# An antibody Fv on the helices of a DUF1798 family protein

The starting design was an antibody Fv modelled against a helical face of its target, a DUF1798 family protein from Bacillaceae. Structures and affinity changes alike came from computation, and none was measured. Binder residues are marked HC (heavy chain) or LC (light chain), with numbering sequential along each chain.

Target sequence: MDKLIGVTDSLLTEAGFMIEEYKRRRESGEKGDFYRDVKPYADKVKSLNDQWRSLSEEWVATSRPKHLHLPQISNTYDNIEMLSVHCFFPESSYNRFISHYQSVSYVLGTQLHELRKD

Starting design: VH: EVQLVQSGAEVKKPGASVKVSCKASGYTFTYHQLHWVRQAPGQGLEWIGGIQVFTGRIFYRRKFQGRVTMTADTSTSTVYMELSSLRSEDTAVYYCARFDVYQNFQNAYWGQGTLVTVSS VL: DVQVTQSPSSLSASVGDRVTITCRSSQSIDDLFLFNTLSWYLHKPGKAPQLLIYEISNRASGVPDRFSGSGSGTDFTLTISSLQPEDFATYYCQQSTLISYTFGQGTKVEIK

In silico complex, binder last:
């Protein structure tokens, strides 16, 4: 539980960085470089995301929270992976990026709320 | 109860560095970010930046880029902020703070403040 | 960078007065983002800042009901319905995101 709270909070912080990186790239028009920017960041996020998914699946199975279920965990995992790459590209669809950011931030925030109740 | 206890006052010369500590107690240290806010004489509150304690990830205002760093020591539950290339304008009271922006954590906790004086 | 501007910079008032302080953010605070919000703080010399209002309109624990917050978009208001002797202080709004916290320049409320 302690590790899940830390990993979840860290991913939510990284979502904050992803939305700000996207805004910056949209303003400048400059793409991220795959080897300098995208891959190092996406790999860092993947390490946190893999841990988060595994711990969250265990948590849902054991604690059975009312508002979070396995499909939301799976979907959020995929959205985080996508955002960690797409935030570096000004041509990423604005509406789709924002929608996925909103979904990710909602799920992670709801999860932290549930975890910190106890 | 949540407590943030800071190191004592510092007097520094221009060009030097200062390192201020903030010891946290009453909560699980790695669960929260810690932030630094300063107030220069006659000025308002100015957020400097923060650290995600779990990962050590630092974020800060652009004006401090290249001059500020932060570290966390989980064994002592202490965050350090170091500000380098000090100028007289850096004279201020420096606060550490925990901002709870999540729905259930609707609190802000502040240290007692640390006066840093930069004078020739 | 988000910029947050308060108005007025200072004001003079008497005990019992209704006081209104405004805060304008350079970026809209959208209801759809759980972690893009506005708070109000009270600060007296020699003391740590005190949280008054979080998430635009919710009073922090122990804050009297004479304090209220409102607003949306870019424009926000702190209201003190009947000023008390202990309310003479400097007030700050703060816009926060997951990784950014910006204070307004402050509004000093002084005795008339």
């Amino acid at each position: 539980m302690d590790k899940l709270i830390g990993v979840t909070d860290s991913l939510l912080t990284e979502a904050g960085f992803m939305i700000e990186e996207y805004k910056r790239r949209r303003e400048s028009g400059e793409k991220g470089d795959f080897y300098r920017d995208v891959k190092p960041y996406a790999d860092k996020v993947k390490s946190l995301n893999d841990q988060w998914r595994s711990l969250s699946e265990e948590w849902v199975a054991t604690s059975r929270p009312k508002h979070l279920h396995l499909p939301q965990i799976s979907n959020t995992y995929d959205n985080i992976e996508m955002l960690s790459v797409h935030c570096f590209f000004p041509e990423s669809s604005y509406n789709r990026f924002i929608s996925h950011y909103q979904s990710v931030s909602y799920v992670l925030g709801t999860q932290l709320h549930e975890l910190r109740k106890d | 109860e949540v407590q943030l206890v800071q190191s004592g006052a510092e007097v520094k010369k221009p060009g030097a560095s200062v390192k201020v500590s903030c010891k946290a107690s009453g909560y699980t240290f790695t669960y929260h970010q810690l932030h630094w806010v300063r107030q220069a004489p006659g000025q308002g509150l100015e957020w400097i930046g923060g650290i995600q304690v779990f990962t050590g990830r630092i974020f800060y205002r652009r004006k401090f880029q290249g001059r500020v760093t932060m570290t966390a020591d989980t064994s002592t539950s202490t965050v350090y902020m170091e500000l380098s290339s000090l100028r007289s304008e850096d004279t201020a009271v420096y606060y550490c703070a925990r901002f709870d922006v999540y729905q259930n954590f609707q609190n802000a906790y502040w240290g007692q403040g640390t006066l840093v004086t930069v004078s020739s | 960078d988000v910029q947050v501007t308060q108005s007025p910079s200072s004001l003079s008032a008497s005990v019992g007065d209704r006081v209104t302080i405004t805060c304008r953010s350079s970026q809209s605070i959208d209801d759809l983002f759980l972690f893009n919000t506005l708070s109000w703080y009270l600060h007296k010399p020699g003391k740590a800042p005190q949280l008054l209002i979080y998430e635009i309109s919710n009073r922090a624990s122990g804050v009297p009901d004479r304090f209220s917050g409102s607003g949306s978009g870019t424009d926000f208001t702190l209201t003190i319905s009947s000023l008390q002797p202990e309310d003479f202080a400097t007030y700050y709004c703060q816009q926060s995101t997951l990784i950014s916290y910006t204070f307004g320049q402050g509004t000093k409320v002084e005795i008339k």

The heavy chain lay along the target's N-terminal helix. HC Tyr31 met target Asp2, Ile5 and Arg116, while HC Phe54 covered target Gly6 and Val7. HC Gln33 and Gln52 hydrogen-bonded to target Thr13, HC Arg57 paired with target Glu14, and HC Phe59 rested on target Phe17. HC Tyr102 lay against target Leu12, Leu112 and Arg116.

LC Leu98 and Ile99 continued along the N-terminal helix, from target Leu12 to Glu20. LC Phe33, Leu34 and Phe35 mainly faced the target's C-terminal helical stretch, between Ile98 and Gly109.

## Contacts along the N-terminal helix

The first candidate combined HC Q33E, F59I and N104L, and predicted affinity decreased sharply. HC Gln33 had hydrogen-bonded to target Thr13 and HC Phe59 had packed against target Phe17, whereas HC Asn104 had no consistent partner. The calculation could not place the variant reliably, so its new contacts were unknown. A charge beside the threonine or the loss of ring packing could have been costly, but the effects could not be separated.

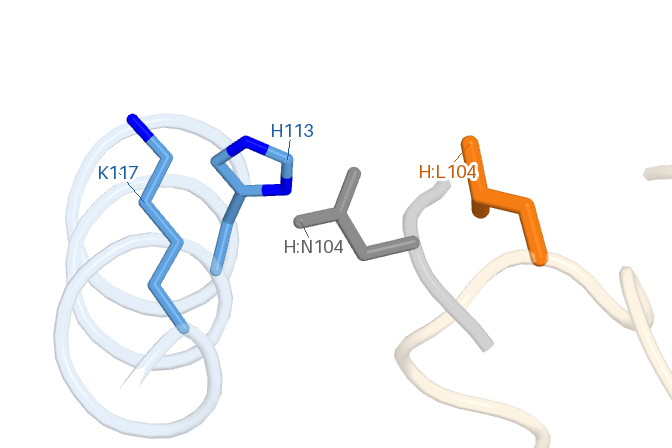
HC N104L laid onto the earlier pose near target His113 and Lys117, with the old side chain gray, the new one orange and target residues blue. In every panel, a dashed line is a polar contact in that particular model; a bond that most other predictions lack is treated as absent in the text.

LC F35Y, made alone, was strongly disfavored by the calculation. The phenylalanine had fitted against target Leu12, Ser105 and Gly109, and no dependable binding mode emerged with tyrosine. Since tyrosine adds only a hydroxyl, the site probably lacked either room for that group or a partner to make up for burying it.

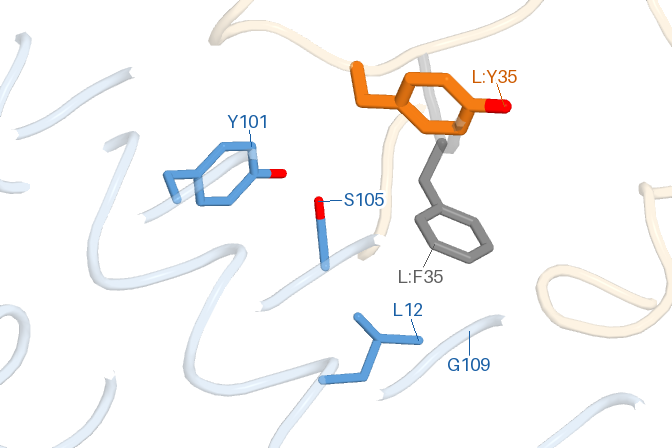
LC F35Y laid onto the earlier pose, with target Leu12, Tyr101, Ser105 and Gly109.

Together, HC Q33Y, F54T and R57Y were expected to reduce affinity greatly. They replaced the side chains that had bonded to target Thr13, covered target Gly6 and Val7, and formed the salt bridge with target Glu14. The resulting complex was too uncertain to interpret. Crowding, reduced coverage and the missing charge pair were all plausible causes.

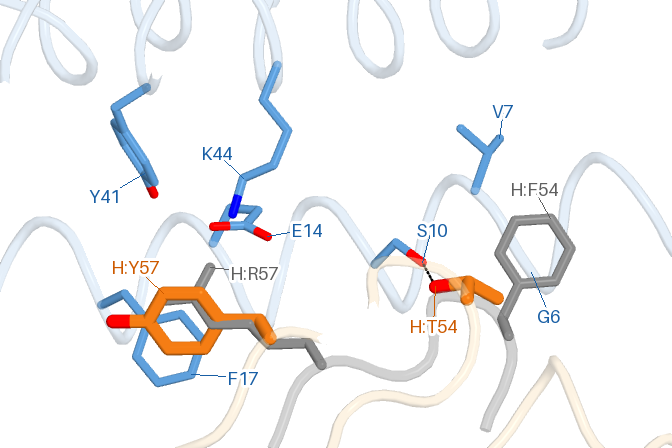
HC R57Y and F54T, with target Gly6, Val7, Ser10, Glu14, Phe17 and Lys44.

With HC Y31D, Q52L and R57H, predicted affinity fell steeply, and the Fv found no convincing placement. In the starting arrangement, HC Asp31 would have faced the like charge of target Asp2. Leucine could not reproduce the hydrogen bonds from HC Gln52 to target Asp9 and Thr13, and a short, mostly neutral histidine would be a poorer partner for target Glu14. Any of these might have contributed, and the starting design remained the running best.

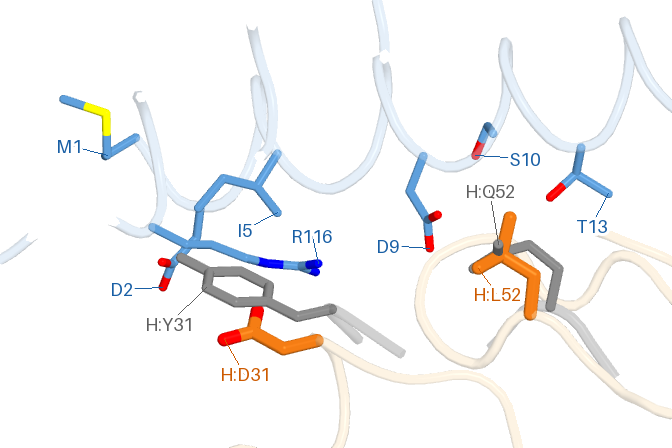
HC Y31D and Q52L, with target Asp2, Ile5, Asp9, Thr13 and Arg116.

## The light-chain loops and their surroundings

LC I99R decreased predicted affinity. Isoleucine had lain against target Gly16, Phe17 and Glu20. The arginine variant was modelled in a different pose, with a hydrogen bond to target Ser74 and a salt bridge to target Asp78. Those bonds belonged to another site and added nothing to the original interface, which seemed to suit a compact nonpolar side chain better.

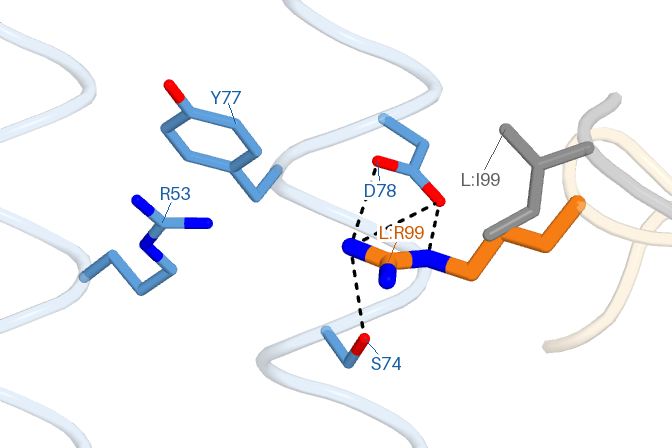
LC I99R with the old binder laid onto the new pose, near target Arg53, Ser74, Tyr77 and Asp78.

The calculation strongly disfavored the candidate carrying HC H32F with LC L34I and L98D. HC Phe32 packed against target Arg116, which histidine had only grazed, and LC Ile34 met target Gln102 and Ser105 instead of Tyr106. LC Asp98 kept contact with target Gly16 but lost Leu12. The whole Fv shifted, breaking the bond from HC Gln52 to target Thr13 and separating LC Phe33 from target Ile98 and Tyr101. A carboxylate on a nonpolar patch was a reasonable suspect, although it was not tested alone.

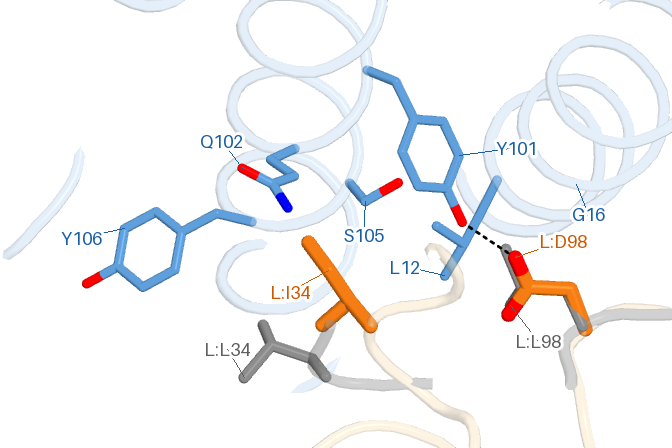
LC L34I and L98D, with target Leu12, Gly16, Gln102, Ser105 and Tyr106.

HC Y31P with LC L34D and I99V brought a large decrease in predicted affinity. No trustworthy pose was obtained, leaving only the old contacts to reason from. Proline might have distorted the loop whose backbone bonded to target Arg116. Aspartate put a charge where leucine had met target Tyr106, and valine offered less surface to the patch around target Phe17.

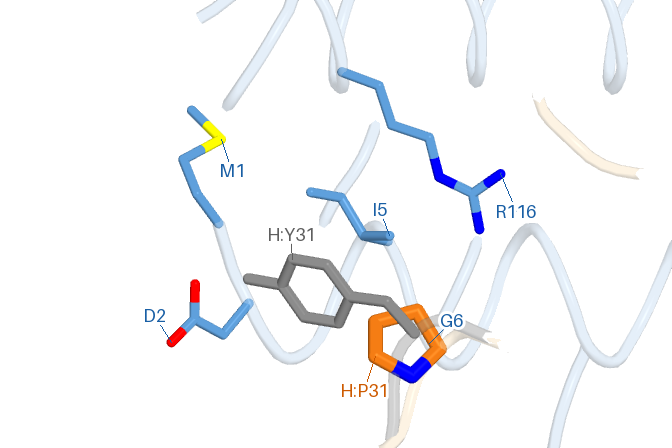
HC Y31P laid onto the earlier pose, with target Met1, Asp2, Ile5, Gly6 and Arg116.

A candidate with HC R57T and LC F33W and I99T was expected to reduce affinity. HC Thr57 only brushed target Ser10, Glu14 and Lys44, giving up the salt bridge and the packing on target Phe17. LC Trp33, despite its size, merely skimmed target Tyr101 and Gln102, whereas phenylalanine had sat against target Ile98 and Tyr101. LC Thr99 retained target Gly16 and Phe17 but not Glu20. Thinner contact at these sites probably explained the result, and none of the mutations was kept.

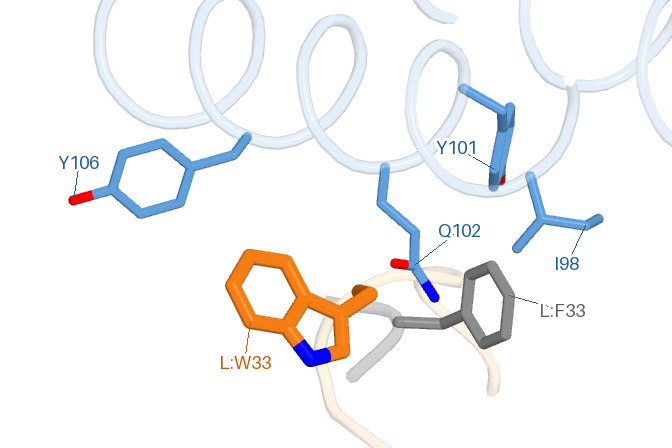
LC F33W, with target Ile98, Tyr101, Gln102 and Tyr106.

## The heavy-chain loops near the target's termini

Predicted affinity increased with HC H32Y, F54Y and Q103P. HC Tyr32 turned a glancing contact with target Arg116 into packing, as an aromatic ring can do against arginine's flat, charged end. HC Tyr54 still covered target Gly6 and Val7. HC Pro103 met target His113, where glutamine had made no lasting contact, and it may also have stiffened CDR-H3. No single mutation could be credited, and all three were carried into the new running best.

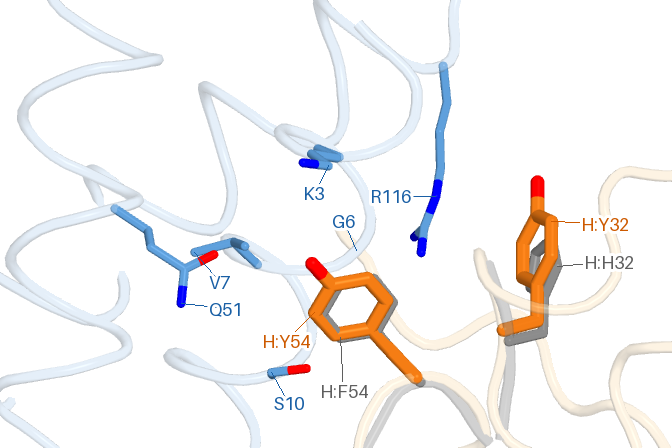
HC F54Y and H32Y, with target Lys3, Gly6, Val7, Gln51 and Arg116.

On that background, HC Y31S was expected to enhance affinity greatly. Tyrosine had bonded to target Asp2 and packed against both it and Ile5. Serine bonded to the backbone of target Asp2, stayed against Ile5 and preserved the main-chain bond to target Arg116. Nearby, HC Thr28 gained a hydrogen bond and packing with target Asp2, and HC Tyr54 reached target Lys3. Removing the bulky ring apparently let neighbouring residues settle against the start of the helix. This candidate became the running best.

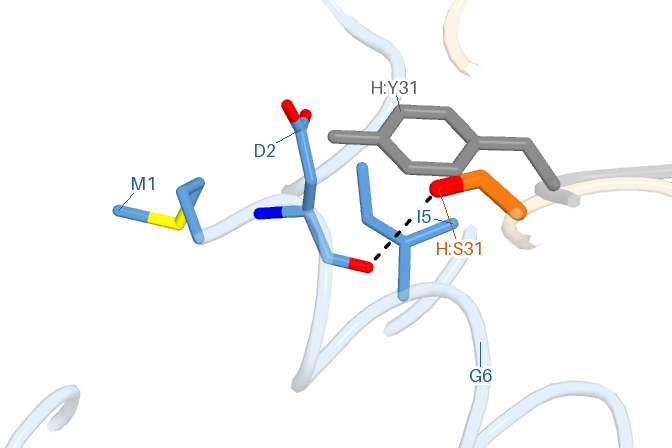
HC Y31S, with target Met1, Asp2, Ile5 and Gly6.

HC Y102R left predicted affinity essentially unchanged. In the running best, the tyrosine packed against target Arg116. Arginine spread across target Leu112, His113 and Arg116 and bonded to the Leu112 backbone, but it also brought its positive charge close to that of Arg116. Repulsion may have cancelled the added contact, and tyrosine was retained.

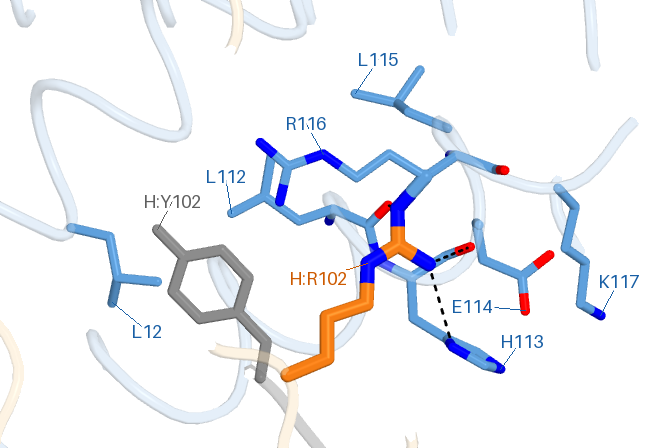
HC Y102R, with target Leu12, Leu112, His113 and Arg116.

## Side chains across the two helical stretches

The calculation was about neutral toward LC F33M. Phenylalanine by then touched target Ile19, Lys23, Ile98 and Tyr101, and methionine kept all but Lys23. A flexible nonpolar chain seemed to serve this hydrophobic patch about as well as a ring. The mutation was not carried forward.

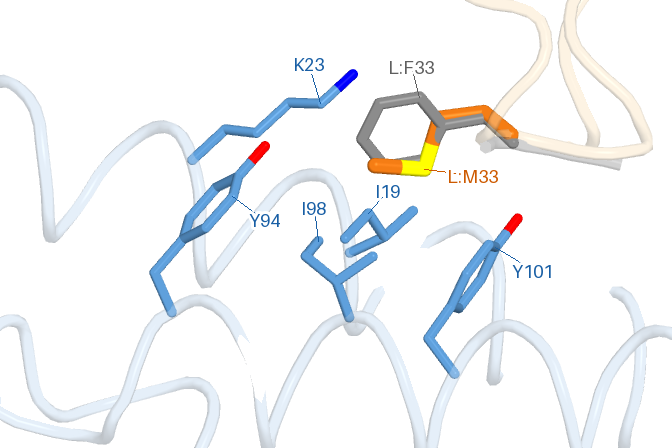
LC F33M, with target Ile19, Lys23, Tyr94, Ile98 and Tyr101.

Predicted affinity held roughly steady with HC Y54L. Leucine still covered target Gly6 and Val7 but lost the tyrosine's packing on target Lys3 and its hydrogen bond to target Gln51. Elsewhere, HC Tyr102 gained a bond to target Arg116. Either covering the nonpolar patch was the main role of this position, or the new bond offset the losses. The running best kept HC Tyr54.

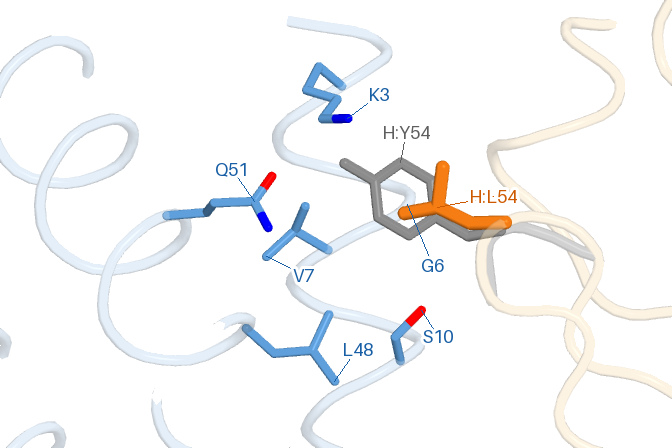
HC Y54L, with target Lys3, Gly6, Val7, Leu48 and Gln51.

LC L98N was disfavored by the calculation. Leucine had packed against target Leu12 and Gly16, and asparagine exchanged that packing for a hydrogen bond to the Leu12 backbone. Glycine leaves a shallow hollow on a helix, and filling it with nonpolar surface appeared to be worth more than the polar bond. That reading also fitted the earlier candidate containing LC L98D.

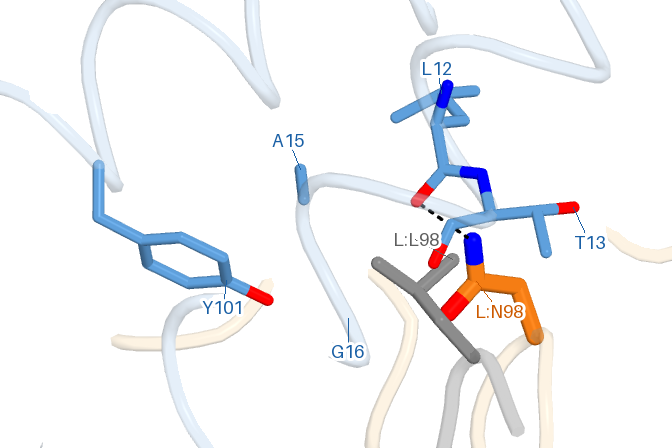
LC L98N, with target Leu12, Thr13, Ala15, Gly16 and Tyr101.

The charge reversal HC R57E was expected to reduce affinity severely. Arginine had paired with target Glu14 and lain against target Phe17, despite the nearby positive charge of target Lys44. With glutamate, the calculation settled on no reliable complex. Repulsion from target Glu14 and lost packing probably outweighed any attraction to the lysine, and HC Arg57 stayed.

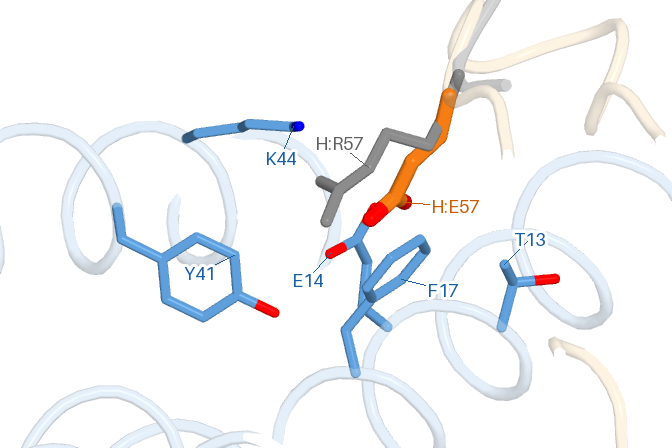
HC R57E laid onto the earlier pose, with target Thr13, Glu14, Phe17, Tyr41 and Lys44.

HC S31G with LC F33I and L34I was favored by the calculation. HC Gly31 gave up the serine's contacts with target Asp2 and Ile5 but kept the backbone bond to target Arg116. LC Ile33 held target Ile98 and Tyr101 while releasing Ile19 and Lys23. LC Ile34 retained target Tyr106, adding packing on target Ser105 and a backbone bond to target Tyr101.

Elsewhere, HC Gln52 gained a bond to target Ser10 and packing on target Thr13, and HC Tyr102 bonded to target Arg116, while LC Phe35 lost touch with target Leu12. The gain may have come from a small adjustment across the interface and could not be assigned to one mutation. All three were kept.

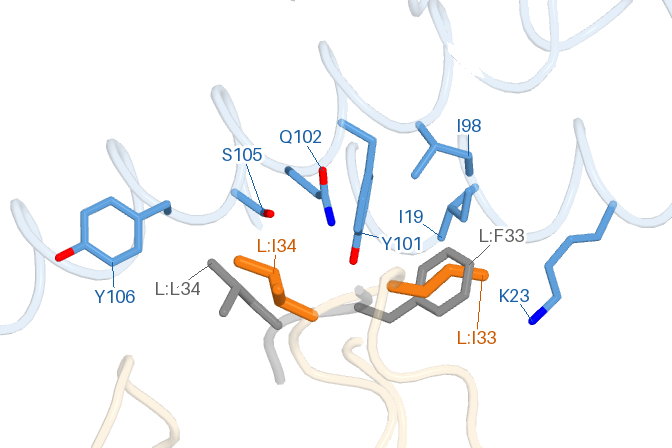
LC F33I and L34I, with target Ile19, Lys23, Ile98, Tyr101, Ser105 and Tyr106.

## The whole interface

That candidate was the best overall, with a confidently modelled interface and a predicted affinity far above that of the start. It differed from the starting design by HC Y31G, H32Y, F54Y and Q103P, and LC F33I and L34I.

Final design: VH: EVQLVQSGAEVKKPGASVKVSCKASGYTFTGYQLHWVRQAPGQGLEWIGGIQVYTGRIFYRRKFQGRVTMTADTSTSTVYMELSSLRSEDTAVYYCARFDVYPNFQNAYWGQGTLVTVSS VL: DVQVTQSPSSLSASVGDRVTITCRSSQSIDDLIIFNTLSWYLHKPGKAPQLLIYEISNRASGVPDRFSGSGSGTDFTLTISSLQPEDFATYYCQQSTLISYTFGQGTKVEIK

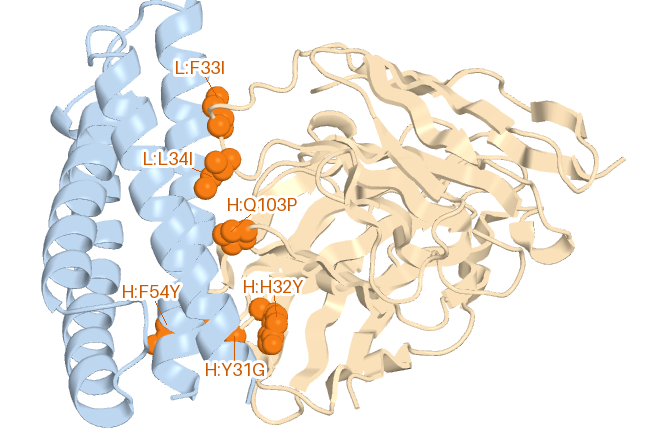
The final complex, with the target pale blue, the binder pale orange and the side chains that differ from the start as orange spheres.

Along the target's N-terminal helix, the predictions favored HC Arg57 opposite target Glu14 and Phe17, and the nonpolar LC Leu98 and Ile99 around target Gly16. HC Gln33 and Gln52 supplied neutral hydrogen bonds to the patch of target Asp9, Ser10 and Thr13, and HC Phe59 covered target Phe17, though these were changed only in combinations. Either tyrosine or leucine served at HC position 54, over target Gly6 and Val7.

Near the target's termini, the calculation preferred a small residue at HC position 31 that preserved the backbone bond to target Arg116, with HC Tyr32 and Tyr102 packed against that arginine. Along the C-terminal stretch, the favored design presented nonpolar side chains: HC Pro103 and LC Ile33, Ile34 and Phe35, with some latitude in shape at LC position 33.

The predictions argued against an acid at HC position 57, a ring hydroxyl at LC position 35, and polar or charged replacements at LC positions 98 and 99. Extra hydrogen bonds brought no predicted benefit when they displaced the nonpolar packing around target Gly16 or came with a like charge beside target Arg116.